Minibinder mutations against a Rhodospirillales transposase DDE domain-containing protein

The site on this Rhodospirillales transposase DDE domain-containing protein posed a mixed chemical problem. Aromatic and aliphatic side chains from helices and strands lay among lysines and acidic residues, so a binder had to cover a greasy surface while accommodating the charges around it. All structures and binding effects described here were predicted by computation, and none was measured in a laboratory.

The target sequence, possibly one domain of the protein, was: MLVLTRVKIGVGGHPIDDLVSDLFSDKAAAQIIGRDYIQSTRDPFTIRKKMDSLLQVISGYDAPTKKRTVKKLIKHDFITARVVIVNGWVLSETEVTLCTLALTS

The starting design, a 64-residue minibinder, was: MTKEEEEKLKKLYAELINEIFEYLEENGIDFLYARSKFLKIKPKNMTPEENFKKFLEFIKELKK

The predicted pose of the binder on its target:
Amino acid sequence: MLVLTRVKIGVGGHPIDDLVSDLFSDKAAAQIIGRDYIQSTRDPFTIRKKMDSLLQVISGYDAPTKKRTVKKLIKHDFITARVVIVNGWVLSETEVTLCTLALTS
Amino acid sequence: MTKEEEEKLKKLYAELINEIFEYLEENGIDFLYARSKFLKIKPKNMTPEENFKKFLEFIKELKK
Repeated sequence: MLVLTRVKIGVGGHPIDDLVSDLFSDKAAAQIIGRDYIQSTRDPFTIRKKMDSLLQVISGYDAPTKKRTVKKLIKHDFITARVVIVNGWVLSETEVTLCTLALTS
Repeated sequence: MTKEEEEKLKKLYAELINEIFEYLEENGIDFLYARSKFLKIKPKNMTPEENFKKFLEFIKELKK
């Protein structure tokens, strides 16, 4: 039985899609980073938890507030050295989490 | 690279990138905008040091 309600149809206006577009002028580039991060980390449970946590943190905010909140989270990651190295990039954990979220949209 | 060396590298560049973040925002340049424009260059086979140097060069061009 096909479960259509479980299939993400590309309906515009999802808050994460707008945020990814603002953060990454090239969604394909974000997706490449996300794939490389998942492949190198090989810890899908932790990645899923970080994705869910980020979505929960920004839940209910309008787009400008989502962007400001994400910038604060990125800043905090750099302050606490919560970073990863992907393809020579030193990226905050929030940035790579956004890249993995770009794969789901 | 050992885990110790990797953690030192992460800490070093996290501090340097945070300084860039502060600099850009204080000068009215959105960090996320600058980051996304530089990301499109997609450096390959680069060390974190090489990547960071290219990011600095990119930031200098944005100031013009």

The binder met the target mainly through its first two helices. Helix 1 ran past target F78, V83 and V90, while helix 2 reached target F24, W89 and E95. Every mutation was in the binder, and each mutant was built on and compared with the reference, meaning the best design up to that point.

With K42E installed, the binder was predicted to bind about as well as the starting design, which remained the reference. In the loop after helix 2, K42 had formed a salt bridge with target D26 and touched target A29. Glutamate made no steady contact, and binder D30 also lost its bridge to target K67. These ion pairs apparently contributed little.

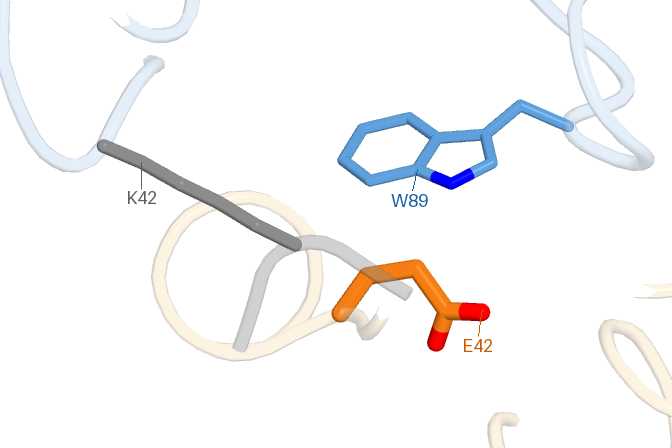
K42E near target W89, with the old binder laid onto the new pose, the old side chain in gray, the new one in orange and the target in blue. Only one of the repeated predictions is pictured each time, with dashes for its possible hydrogen bonds; the text follows the consensus of the predictions, so the two can differ.

For E22W, the predicted outcome was a loss of affinity, and the mutation was dropped. E22, in helix 1, had rested against target K75 and formed a salt bridge with it. Tryptophan only grazed that lysine, so it probably gave up a charge pair without burying enough surface to compensate.

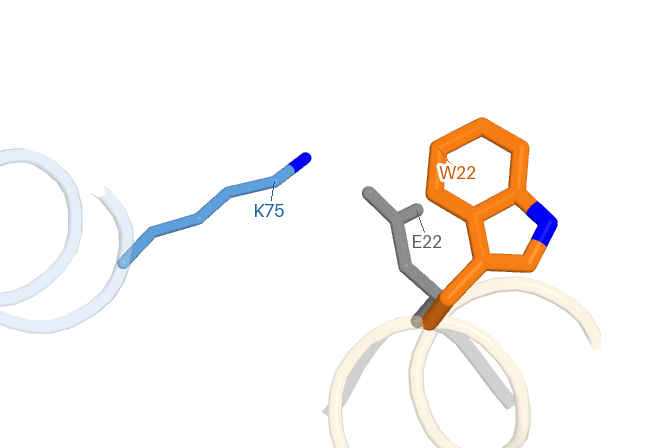
E22W with target K75.

With L39M, the binder ranked above the reference in predicted binding. L39, in helix 2, had touched target F24 and W89. Methionine kept both and also reached target I33 and C99, while binder F21 and L32 picked up target I74. The longer, unbranched side chain seemed to fit further into this hydrophobic pocket. The mutant became the reference.

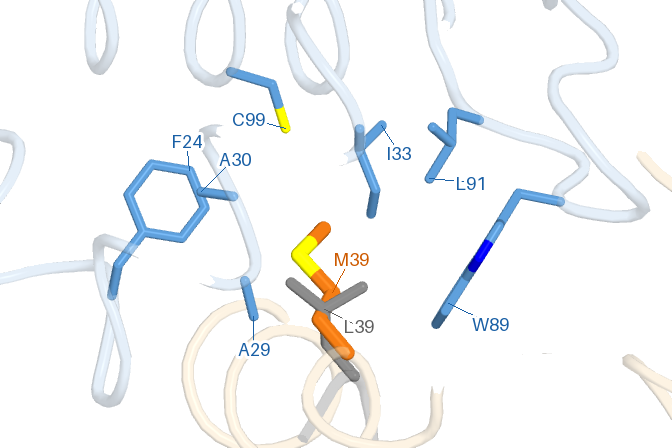
L39M among target F24, A29, A30, I33, W89, L91 and C99.

With F38W installed, the model gave a far inferior binder, which was set aside. Both residues at this helix 2 position lay against target W89. Elsewhere, some contacts formed, but binder A14 lost target V83 and binder F21 lost target K71 and I74. The larger indole may have been accommodated at the expense of helix 1.

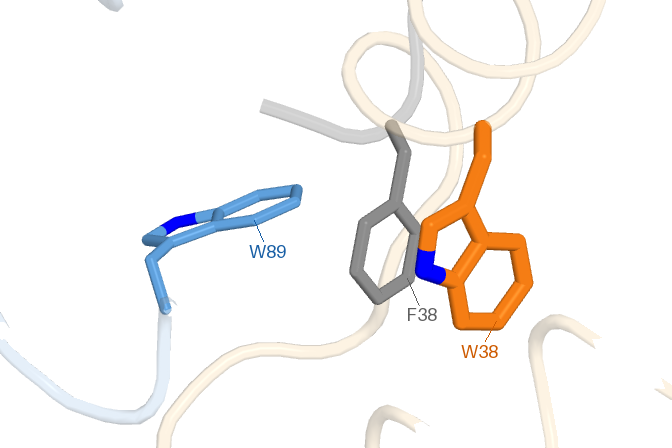
F38W beside target W89.

For F21L with R35F, the predicted outcome was a large loss of affinity, and neither was kept. F21, in helix 1, had covered target K71, I74 and K75. R35, in helix 2, had hydrogen-bonded to the backbone of target V90 and paired with target E95, which phenylalanine cannot do. The mutant could not be placed confidently on the target, so its contacts were unknown and the blame could not be divided.

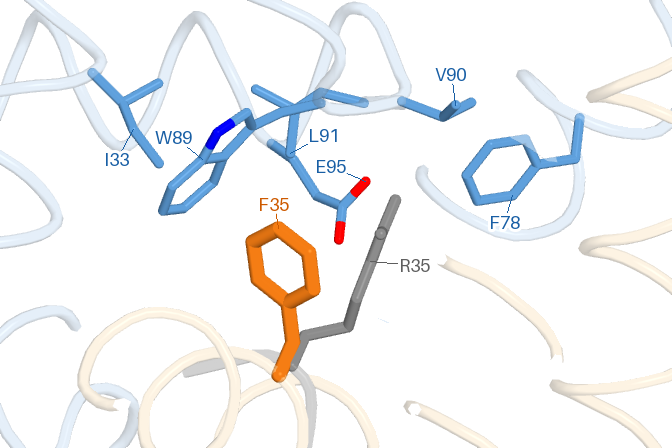
R35F with target I33, F78, W89, V90, L91 and E95.

With N18H, the binder was expected to outrank the reference. N18, in helix 1, had hydrogen-bonded to target K75 and touched target F78, whereas histidine leaned on target I79 instead. Its ring may have suited this nonpolar edge better than a small amide, although the contacts only partly explained the gain. N18H joined L39M in the reference.

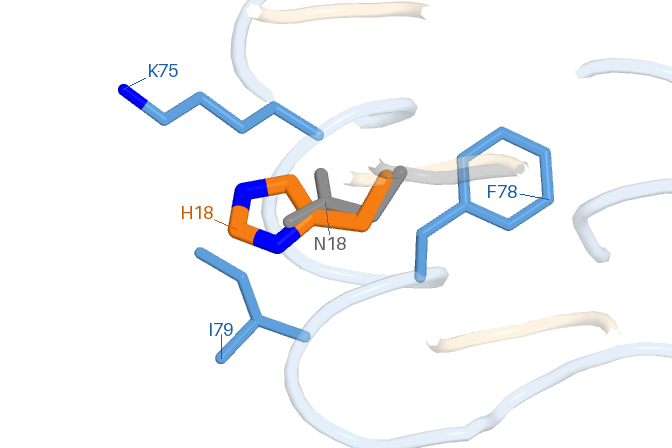
N18H with target K75, F78 and I79.

With I17L and N45K installed, the binder was modelled as equivalent to the reference, and the pair was not adopted. Leucine at position 17 of helix 1 met target F78 and V90 just as isoleucine had, and binder H18 gained contact with F78. Loop position 45 had no lasting contact as either residue, consistent with the unchanged result.

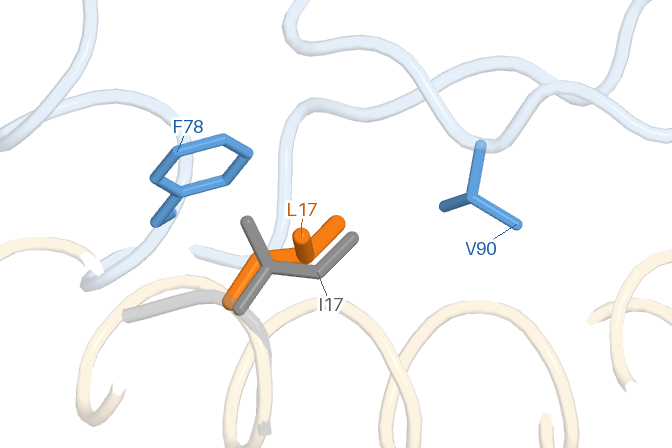
I17L with target F78 and V90.

For R35L, the prediction was a large loss of affinity, and arginine was retained. Leucine found hydrophobic contacts with target W89 and L91 but gave up the hydrogen bond to the V90 backbone and the salt bridge to E95. Binder M39 also lost target F24. Together with the earlier mutant carrying R35F, this suggested that the position needed polar interactions that nonpolar bulk could not replace.

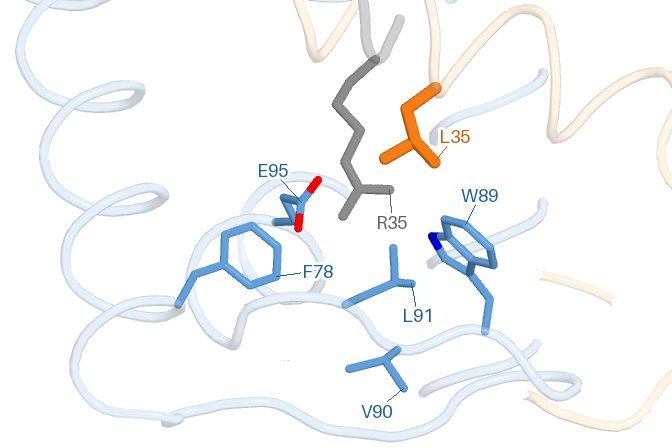
R35L with target F78, W89, V90, L91 and E95.

With Y13S and F31S, the binder fell far below the reference in predicted binding, and both were discarded. Serine at position 13 of helix 1 still touched target V90. F31, in helix 2, had sat against target I74 and F78, but its replacement engaged nothing steadily, and binder F21 moved from target K71, I74 and K75 to F78. Removing both rings probably hollowed out the interface, though their separate costs were unresolved.

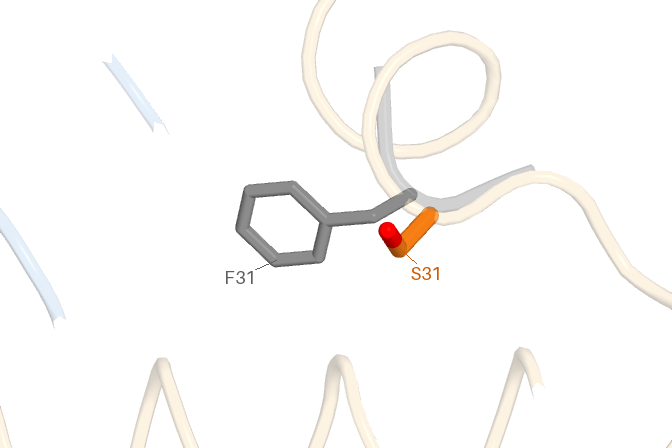
F31S, with the old binder laid onto the new pose and no target residue close enough to be drawn.

With A14K installed, the binder was predicted to be far inferior, so alanine stayed. A14, in helix 1, had nestled among target F78, A81 and V83. Lysine held no steady contact and the pose shifted, separating binder K10 from target V83 and I85 and binder I17 from target V90. The space was probably too tight for a long side chain.

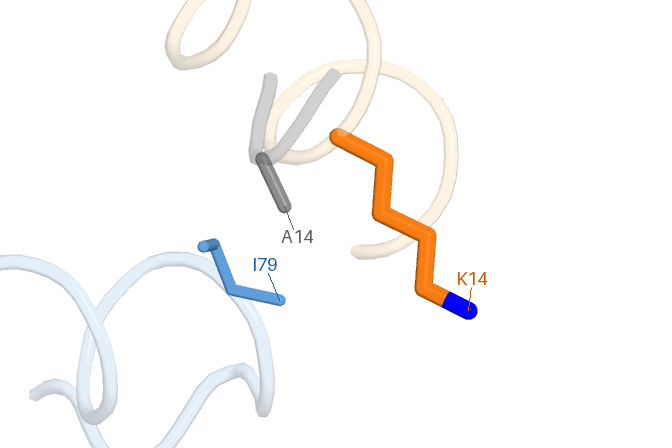
A14K near target I79, with the old binder laid onto the new pose.

For K42F, the predicted outcome was essentially no change in affinity, and the reference stood. K42 touched target A29 in that reference, whereas phenylalanine found no regular partner, and binder P43 lost target W89. An aromatic ring seemed to offer no advantage on this loop.

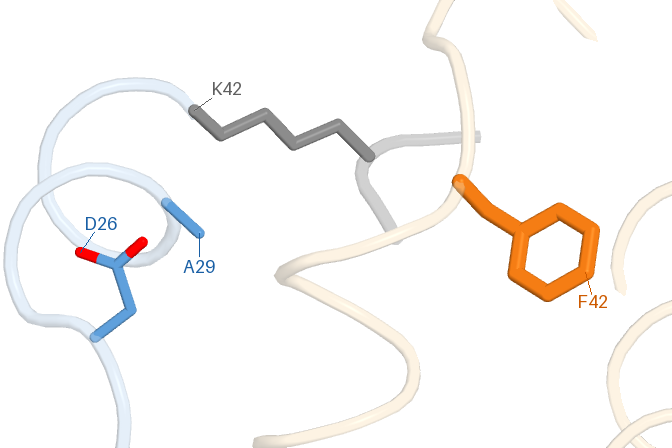
K42F with target D26 and A29.

With K42M, the binder ranked alongside the reference in predicted binding and did not replace it. Methionine traded target A29 for W89, binder P43 again lost W89, and binder S36 gained hydrogen bonds to target S25. With basic, acidic, aromatic and aliphatic residues all faring alike, position 42 appeared peripheral.

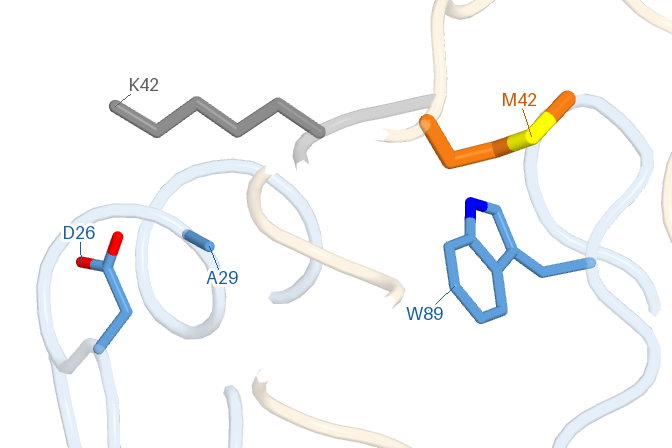
K42M with target D26, A29 and W89.

With Y13L installed, the binder was computed to be inferior, and tyrosine was kept. Leucine still touched target V90, and binder P48 gained target I85, so the contacts did not explain the decline. The broader tyrosine ring may have covered the target strand better or supported the binder's own fold, which would also fit the mutant carrying Y13S.

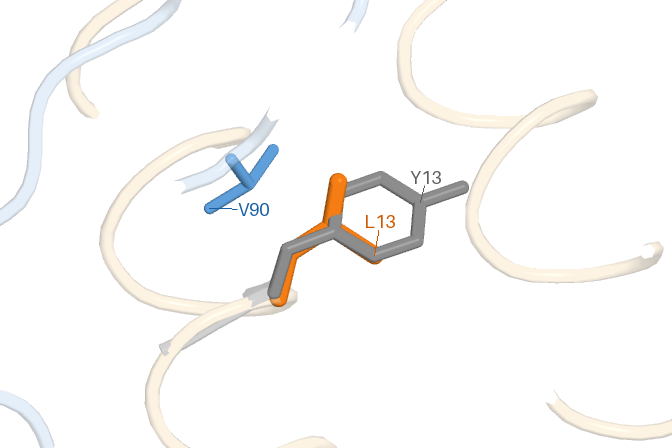
Y13L beside target V90.

For I17L with K40S, the predicted outcome was a gain of affinity. L17 preserved the contacts with target F78 and V90, and S40, in helix 2, touched target D26 as lysine had. Binder S36 regained a hydrogen bond to the backbone of target S25. I17L had been neutral alongside N45K, which hinted at a role for K40S, but neither was tested alone and the contacts offered no clear cause. Both entered the reference.

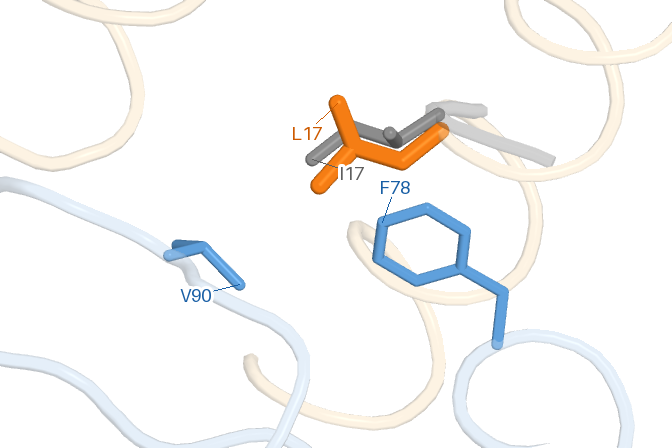
I17L with target F78 and V90.

With A14L, the binder ranked far below the reference in predicted binding and was rejected. No reliable pose emerged to replace the fit of alanine against target F78, A81 and V83. Since hydrophobic leucine fared poorly here, as charged lysine had, size was the likeliest obstacle.

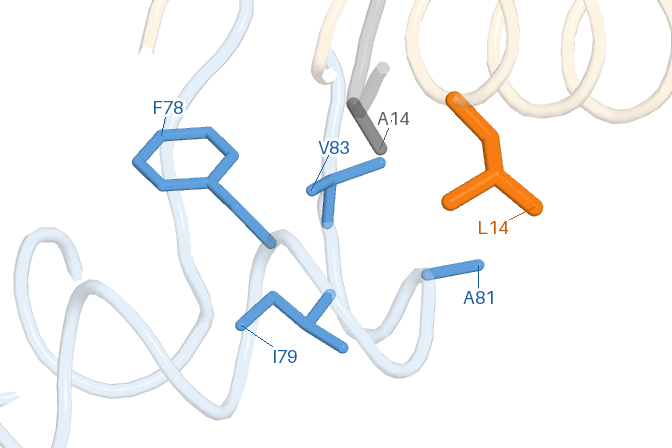
A14L with target F78, I79, A81 and V83.

With S36A installed, the binder was predicted to be equivalent, and the reference was unchanged. S36, in helix 2, had hydrogen-bonded to the backbone of target L23 and S25. Alanine instead made nonpolar contact with target L23 and F24, while binder L32 lost target K67. The new packing may have offset the lost hydrogen bonds.

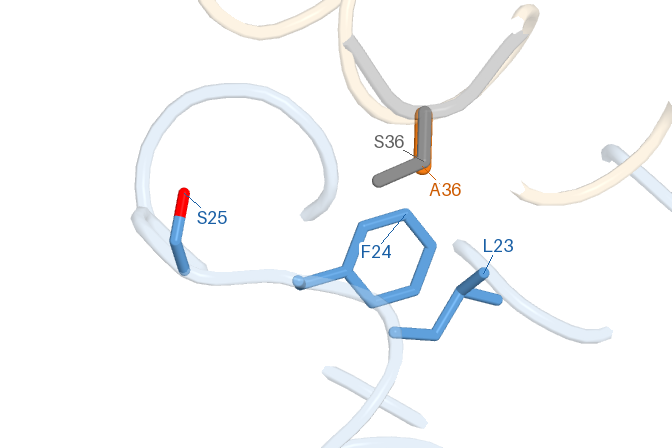
S36A with target L23, F24 and S25.

For F31K with T47D, the predicted outcome was a large loss of affinity, and neither was carried forward. Lysine lost the contacts of F31 with target I74 and F78 and merely brushed target K71 and K75, which shared its charge. Binder E25 also lost its salt bridge to K71. Loop position 47 only skimmed target G88 before and after, so the missing ring was the likelier cause, though it was not isolated.

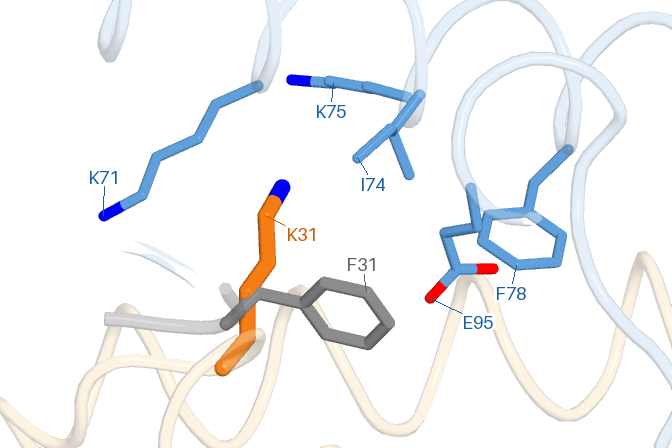
F31K with target K71, I74, K75, F78 and E95.

The best design overall carried I17L, N18H, L39M and K40S. It had a confidently modelled interface and was predicted to bind far better than the starting design.

Its sequence was: MTKEEEEKLKKLYAELLHEIFEYLEENGIDFLYARSKFMSIKPKNMTPEENFKKFLEFIKELKK

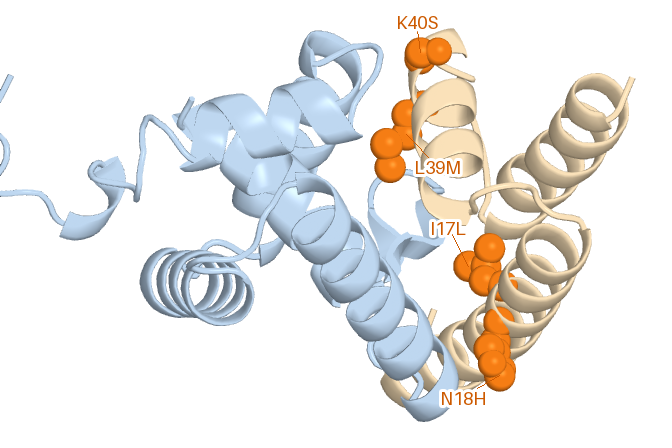
The whole final complex, with the target in pale blue, the binder in pale orange and the side chains that differ from the start as orange spheres.

Overall, the predictions favored a closely fitted hydrophobic interface with well-placed charges. On helix 1, they favored tyrosine at 13 over target V90, small alanine at 14 against target F78, A81 and V83, isoleucine or leucine at 17, and histidine at 18 beside target I79. On helix 2, they favored phenylalanine at 38 against target W89 and flexible methionine at 39 reaching target I33 and C99. Binder F21 and F31 around target I74 also appeared worth keeping, although each was changed only in a double mutant.

Among the polar positions, the predictions favored arginine at 35 for target E95 and the V90 backbone, and glutamate at 22 for target K75. Serine at 40 was favored in combination with L17, position 36 accepted serine or alanine, and position 42 tolerated every residue tried. The predictions argued against enlarging position 14 or 38, replacing the rings at 13, 21 and 31 with smaller or charged residues, and exchanging the charges at 22 and 35 for hydrophobic bulk.